# Side-chain edits in a nanobody against ribosomal protein uL10

The target was the bacterial large ribosomal subunit protein uL10.

Target sequence: MLLTRENKTQKIEELTKLFSSSGAVVVSNYSKLSATEITDLRKQLNGQGIKLVVAKNSLVKIVLEKLARSMPEGILDQPIAIAFGADEVETSKILYEFSKANENLKILGGIVNSENTNAAQIKALALLPGRDELYAKVVGSIAAPISGFVNVVGGNLRGLVSVLGQYQSKIK

Starting nanobody, numbered sequentially along the chain: QVQLVESGGGLVQAGGSLRLSCAASGFTFDIAYMYWYRQAPGKEREWVAAINFNGGSTEYADSVKGRFTISRDNAKNTVYLQMNSLKPEDTAVYYCYVLELFDYWGQGTQVTVSA

Backbone model:
Amino acid sequence: MLLTRENKTQKIEELTKLFSSSGAVVVSNYSKLSATEITDLRKQLNGQGIKLVVAKNSLVKIVLEKLARSMPEGILDQPIAIAFGADEVETSKILYEFSKANENLKILGGIVNSENTNAAQIKALALLPGRDELYAKVVGSIAAPISGFVNVVGGNLRGLVSVLGQYQSKIK
Amino acid sequence: QVQLVESGGGLVQAGGSLRLSCAASGFTFDIAYMYWYRQAPGKEREWVAAINFNGGSTEYADSVKGRFTISRDNAKNTVYLQMNSLKPEDTAVYYCYVLELFDYWGQGTQVTVSA
Repeated sequence: MLLTRENKTQKIEELTKLFSSSGAVVVSNYSKLSATEITDLRKQLNGQGIKLVVAKNSLVKIVLEKLARSMPEGILDQPIAIAFGADEVETSKILYEFSKANENLKILGGIVNSENTNAAQIKALALLPGRDELYAKVVGSIAAPISGFVNVVGGNLRGLVSVLGQYQSKIK
Repeated sequence: QVQLVESGGGLVQAGGSLRLSCAASGFTFDIAYMYWYRQAPGKEREWVAAINFNGGSTEYADSVKGRFTISRDNAKNTVYLQMNSLKPEDTAVYYCYVLELFDYWGQGTQVTVSA
């Protein structure tokens, strides 16, 4: 046992708090990153209030079981770093942009708004406009209700694309 | 709780050598990246060396490359910094640091290099 029973309990409590209070949890394999690369990633994330942690996978499994949650198969069978953020778009953008610049970071997936999310969905979130950028675009050019657009961005990307396509075909 | 305890500092003549140790506890050592930093009087803390979780990759600041060697022993939960060809400019408090759930720093060990 590398941890005492008391230390293990404290780690579980802290991880449980992070998982419970975060709107976005993004999991990446960090094992090929150099020490300076992971430090740079952590600094970028901390600048936006996003916490990056490295924890033993057995502790993460205990925390997920305690919260009655799971992760996709295979994620917890490799070395992982976990980013905990409030905003799913902002969190996904920083990790995705880092992974584009550095092939040694591999995004594995996560939990967004209490739902399991795969790596492709994290990429899709990273490509969305930020909240401020989205508000500026909607206010400056109104062709659909603002509330409908905001609700769909949080849920069904395929549905949004279909609605916009139908709207465009109706406009002449 | 995480503990990082540095040892092996002291007074040494320029050109001499010292070996620093950092004994670690309270976290899973074999998944953690380990770092040495130093802080000279009146200066900001600066990075010196780093080692990945299994020792397969090491990195050094340009000012110490070729003179310092970082290593780790995961069976003993210990990180080492072998400092050779010491210069007066290497005089500083040396800190062990780990990236884990939170930022954890050791208490530091003083290294003084006399001319």

All structures were computed, and every outcome was a prediction drawn from those models rather than a measurement.

## CDR1 and its neighbours

Valine in place of the binder's Tyr33 was predicted to be very harmful. In CDR1, the tyrosine had hydrogen-bonded to the backbone of target Tyr30 and Leu33 while resting against Tyr30, Ser34, Ala35 and Ile38. The valine variant could not be placed reliably on the target, suggesting that a short, branched side chain could not replace the ring. The starting sequence remained the working design.

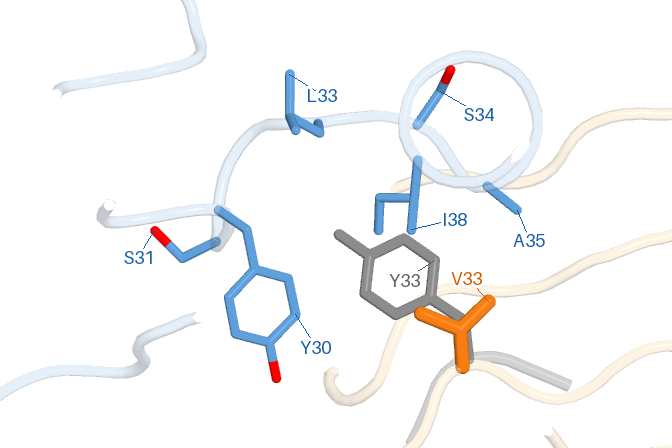
Valine in place of binder Tyr33 near target Tyr30, Leu33, Ala35 and Ile38, with the old side chain gray, the new one orange and target residues blue. These views use one predicted model apiece and draw its polar contacts as dashes; only those that persist from model to model count as bonds in the text.

Aspartate in place of Thr28, also in the binder's CDR1, was predicted to be helpful. Threonine had touched target Lys56; aspartate kept that contact and reached Leu3, while the binder's Asp30 gained a salt bridge to Lys56. The loop probably sat more closely against this basic patch. The variant became the working design.

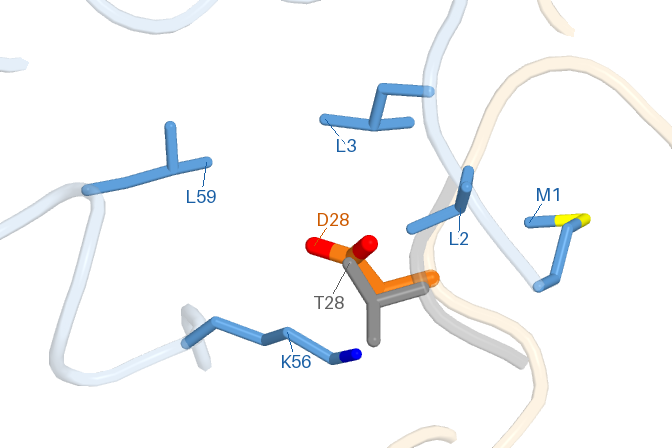
Aspartate in place of binder Thr28, beside target Leu3 and Lys56.

The next variant combined phenylalanine in place of binder Tyr33 with methionine in place of Leu99 in CDR3, and the prediction was that the pair was helpful. Phenylalanine gave up the hydrogen bonds to the target backbone but kept the ring's contacts with Tyr30, Leu33, Ser34, Ala35 and Ile38. Methionine, like leucine, lay against target Arg42. The hydroxyl thus appeared dispensable, although neither edit could be credited alone. Both were carried forward.

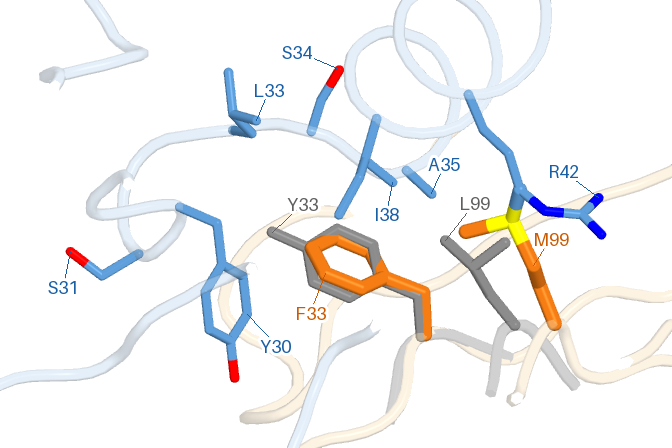
Phenylalanine in place of binder Tyr33 and methionine in place of Leu99, with target Tyr30, Ala35, Ile38 and Arg42.

Serine in place of binder Asp30, together with tyrosine in place of Phe33, was predicted to be harmful. Tyrosine recovered its hydrogen bonds to the target backbone, but serine lost the salt bridge to target Lys56 and found no lasting partner. Binder contacts with target Met1, Leu3 and Tyr30 also lapsed elsewhere. The missing charge was a plausible cause, though it was not isolated. Neither edit was kept.

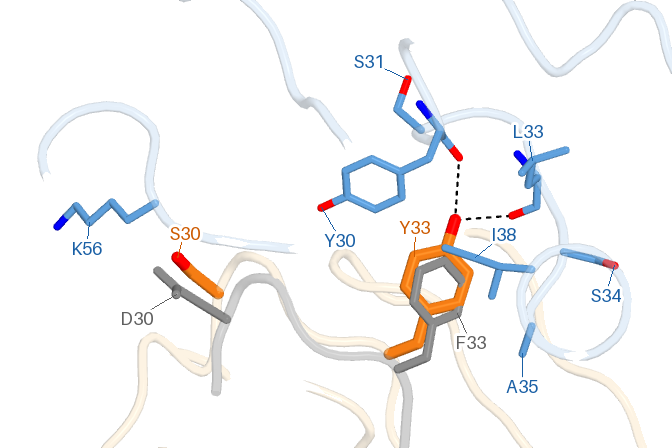
Serine in place of binder Asp30 and tyrosine in place of Phe33, with target Tyr30, Leu33, Ile38 and Lys56.

A variant with methionine in place of both Ile31 and Phe33 of the binder came out as harmful in the prediction. Met31 kept the backbone hydrogen bond to target Tyr30 but left Val54, Ala55 and Lys56 for Pro79. Met33 no longer reached target Leu33 or Ser34, and the binder's Asp28 and Asp30 both lost hold of target Lys56. The flexible side chains may have positioned CDR1 less well, and the working design was unchanged.

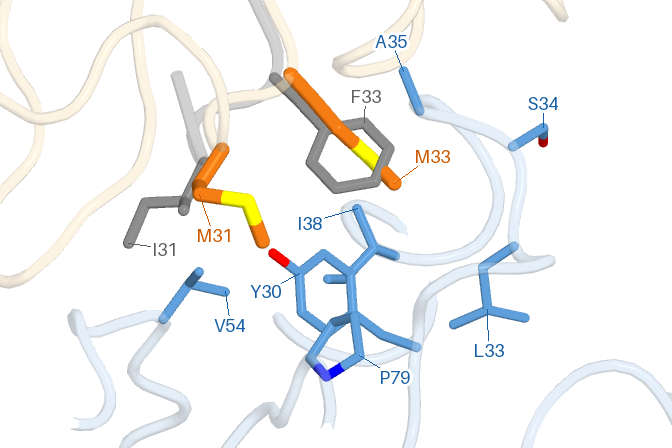
Methionine in place of binder Ile31 and Phe33, near target Tyr30, Ile38, Val54 and Pro79.

Alanine in place of binder Met34 was predicted to be very helpful. Neither residue made a lasting contact with the target, so the effect was presumably indirect. This CDR1 position usually points into the nanobody core, where a smaller side chain could let the loops settle differently. Binder Val2 gained contact with target Asn7, Met99 reached Ile38, and Glu100 formed a backbone hydrogen bond to Arg42. Backbone hydrogen bonds from binder Gln1 to target Asn7 and from Leu101 to Lys51 were lost. Ala34 joined the working design.

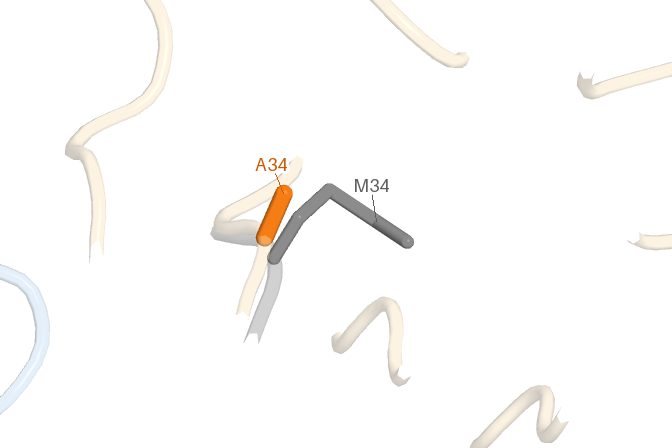
Alanine in place of binder Met34, with no target residue close enough to be drawn.

## CDR3 at target Arg42

Histidine in place of binder Met99 was predicted to be harmful, and methionine was retained. Histidine added a hydrogen bond to target Arg42 but lost the contact with Ile38. The adjacent binder Glu100 exchanged its backbone hydrogen bond to Arg42 for one with target Val54, and framework Trp47 parted from target Thr36. A flexible, nonpolar chain seemed to suit the space between Ile38 and Arg42 better than a polar ring.

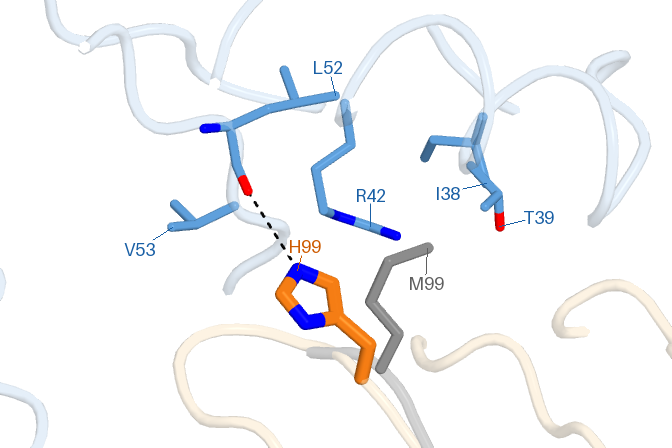
Histidine in place of binder Met99, near target Ile38 and Arg42.

## CDR2 and CDR1 along the target's loops

For leucine in place of Asn52 in the binder's CDR2, the predicted effect was very harmful. Asparagine had only grazed target Ser31, Leu33, Ser34 and Ala35, and leucine made no persistent contact. Binder Ile31 and Phe53 lost interactions with target Tyr30, and Asp28 lost a salt bridge that it had by then formed with target Lys11. Asn52 was kept; its polar side chain may have supported the loop arrangement, since its direct contacts hardly explained so large an effect.

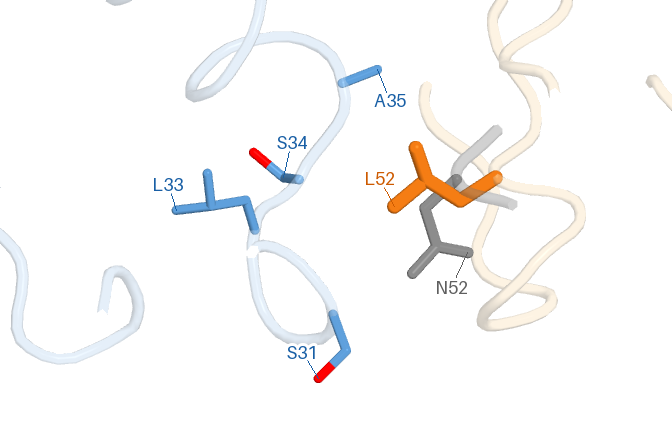
Leucine in place of binder Asn52, near target Ser31, Leu33, Ser34 and Ala35.

Phenylalanine in place of binder Asp28 was predicted to be harmless, with no clear gain. Aspartate had touched target Leu3 and formed salt bridges with Lys11 and Lys56. The ring instead lay against both lysines and Leu59, and binder Tyr104 gained a hydrogen bond to Lys11. Nonpolar contact with the long lysine side chains apparently offset the lost charge pairing. The working design kept aspartate.

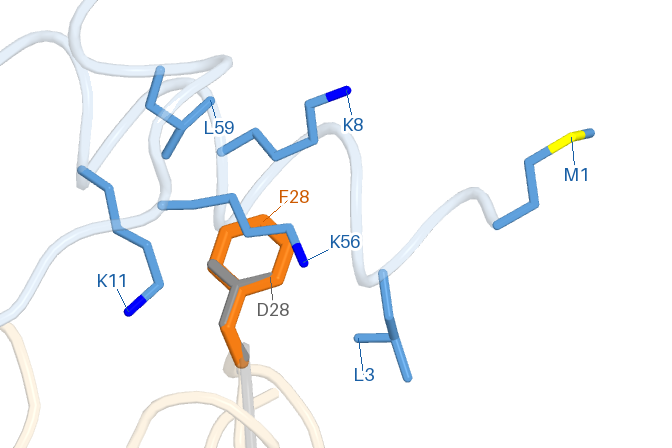
Phenylalanine in place of binder Asp28, among target Leu3, Lys11, Lys56 and Leu59.

Tryptophan in place of binder Phe33 was very harmful according to the prediction, and was discarded. It kept contact with target Tyr30, Ala35 and Ile38 but traded Ser34 for Val54. The contact changes were modest for such a drop, though the larger ring may have been too bulky for the site.

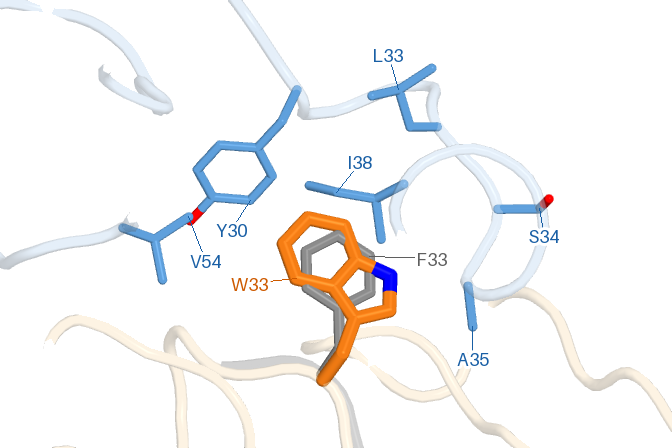
Tryptophan in place of binder Phe33, with target Tyr30, Ser34, Ala35, Ile38 and Val54.

## Around target Ala35

Methionine in place of Ala50 in the binder's CDR2 was predicted to be very harmful. Alanine had only brushed target Ala35, whereas methionine pressed against Ala35 and Thr36. Binder Tyr35 lost both its hydrogen bond and its close contact with Ala35, and Phe33 lost target Ser34. The added bulk probably held these neighbours away from the start of the target helix. Alanine stayed.

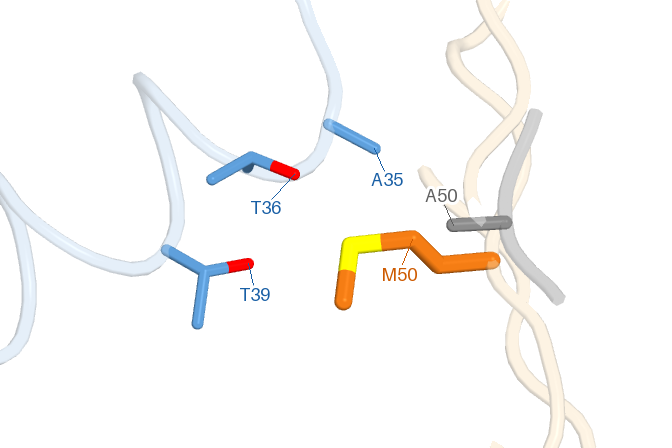
Methionine in place of binder Ala50, facing target Ala35, Thr36 and Thr39.

Two edits in the binder's CDR1, tryptophan in place of Phe27 and isoleucine in place of Tyr35, were together predicted to be harmful. Position 27 met the target's N-terminal region only lightly with either ring. Tyr35 had hydrogen-bonded to target Thr39 and the backbone of Ala35, whereas isoleucine made only marginal contact with them. Losing these bonds was the likelier cause, but the edits were not separated, and both were dropped.

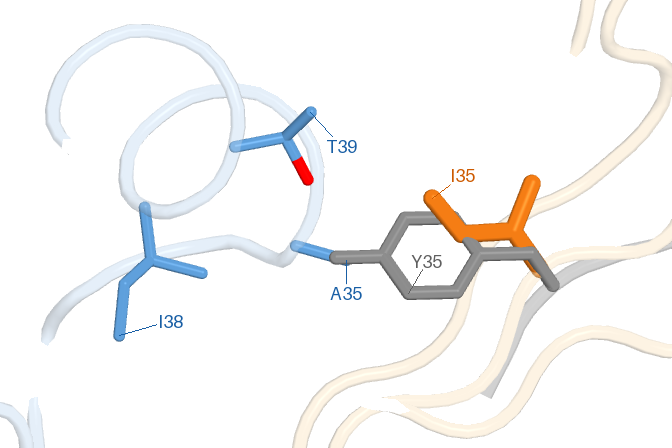
Isoleucine in place of binder Tyr35, near target Ala35, Ile38 and Thr39.

## CDR3 and the CDR2 tip

With serine in place of Asp103 in the binder's CDR3, the variant was predicted to be harmful. The salt bridge to target Arg42 gave way to a faint contact, and binder Glu100 lost its interactions with target Arg42 and Val54. The charge pair probably helped to anchor the loop, and Asp103 was retained.

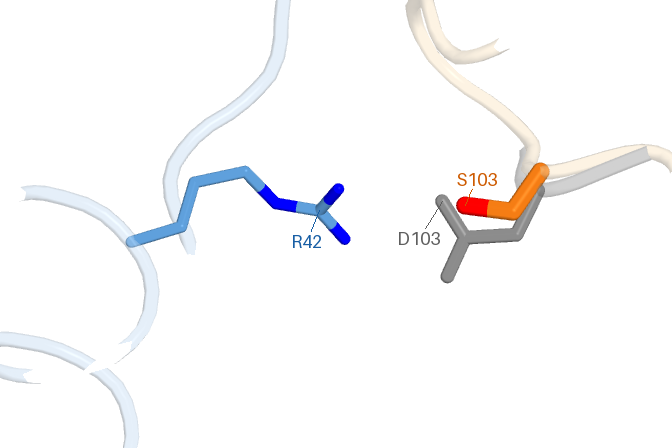
Serine in place of binder Asp103, opposite target Arg42.

Glycine in place of binder Phe53 in CDR2, combined with phenylalanine in place of Leu101 in CDR3, was predicted to be harmless but no better. Glycine gave up contact with target Tyr30 and Ser31. Phe101 kept leucine's contacts with target Lys11, Glu14, Leu15 and Val53, along with the backbone hydrogen bond to Val54, and added Ala55. Each edit may have been neutral, or a gain may have masked a loss. Neither was adopted.

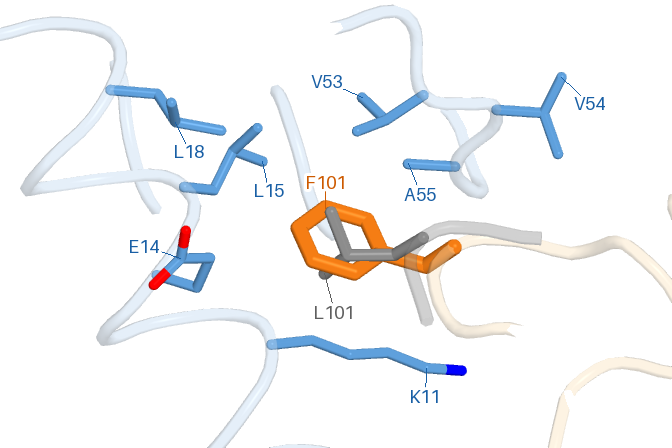
Phenylalanine in place of binder Leu101, among target Lys11, Glu14, Leu15, Val53 and Ala55.

## The centre and edge of CDR1

Threonine in place of binder Phe33 was predicted to be very harmful and was not kept. Of the ring's target partners, only Ala35 remained. Binder Tyr35 also lost its hold on Ala35, and Trp47 lost target Thr36. As with valine, a small branched residue appeared unable to fill the site.

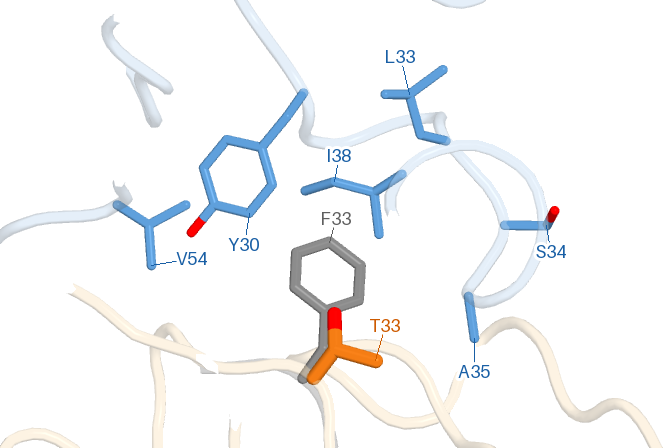
Threonine in place of binder Phe33, with target Tyr30, Ser34, Ala35 and Ile38.

Asparagine in place of binder Gly26 was harmless in the prediction, leaving the design about level. Glycine's backbone hydrogen bond to target Asn7 was replaced by glancing contacts with Leu2, Leu3, Thr4 and Asn7, and binder Val2 also lost Asn7. These peripheral contacts seemed to matter little. Glycine remained in the working design.

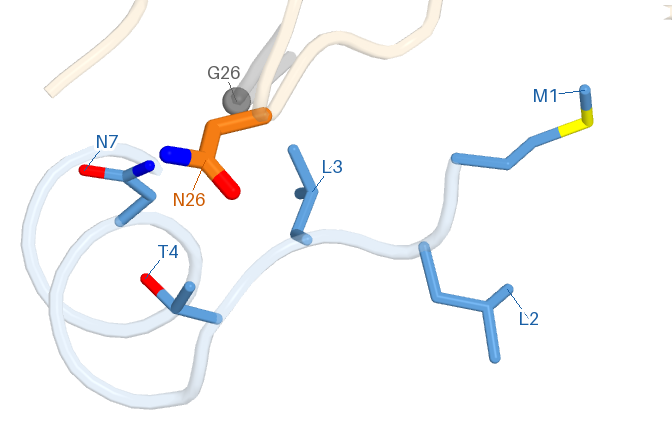
Asparagine in place of binder Gly26, near target Leu2, Leu3, Thr4 and Asn7.

## The interface as a whole

The best design overall carried Asp28, Phe33, Ala34 and Met99. It was predicted to be a large improvement on the start, and its interface was modelled with confidence.

Final sequence: QVQLVESGGGLVQAGGSLRLSCAASGFDFDIAFAYWYRQAPGKEREWVAAINFNGGSTEYADSVKGRFTISRDNAKNTVYLQMNSLKPEDTAVYYCYVMELFDYWGQGTQVTVSA

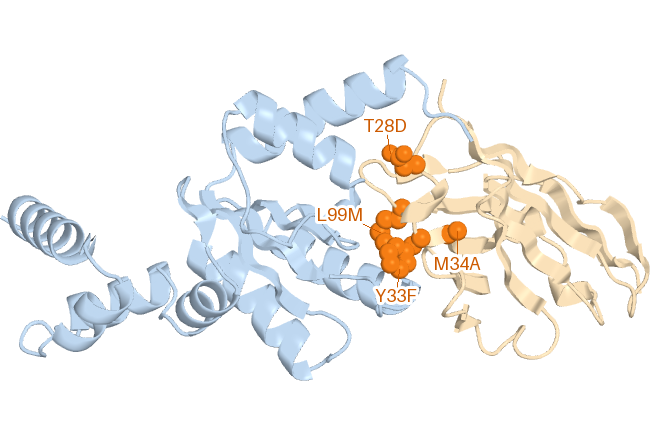
The final complex, with the target pale blue, the binder pale orange and the side chains that differed from the start shown as orange spheres.

The predictions favored a phenylalanine-sized aromatic ring at binder position 33, against target Tyr30, Ser34, Ala35 and Ile38. Beside it, the better designs kept Tyr35 hydrogen-bonded to target Ala35 and Thr39. Small alanines were preferred at binder positions 34 and 50, and asparagine at 52, although none made much direct contact.

The target's basic residues were well served by acidic partners: binder Asp103 for Arg42 and, less certainly, Asp30 for Lys56. Binder position 28 accepted either aspartate or phenylalanine against target Lys11 and Lys56. The favored design also placed nonpolar side chains at binder position 31 by target Ala55 and Lys56, at 99 by Ile38 and Arg42, and at 101 by Leu15 and Val53. Binder Glu59 hydrogen-bonded to target Ser34 and Thr36, and Glu100 paired with Lys11, but neither was varied.

The binder edits that the predictions argued against most strongly were small branched residues or tryptophan at 33, added bulk at 50 and leucine at 52. Histidine at 99 and loss of the charge at 103 were also disfavored.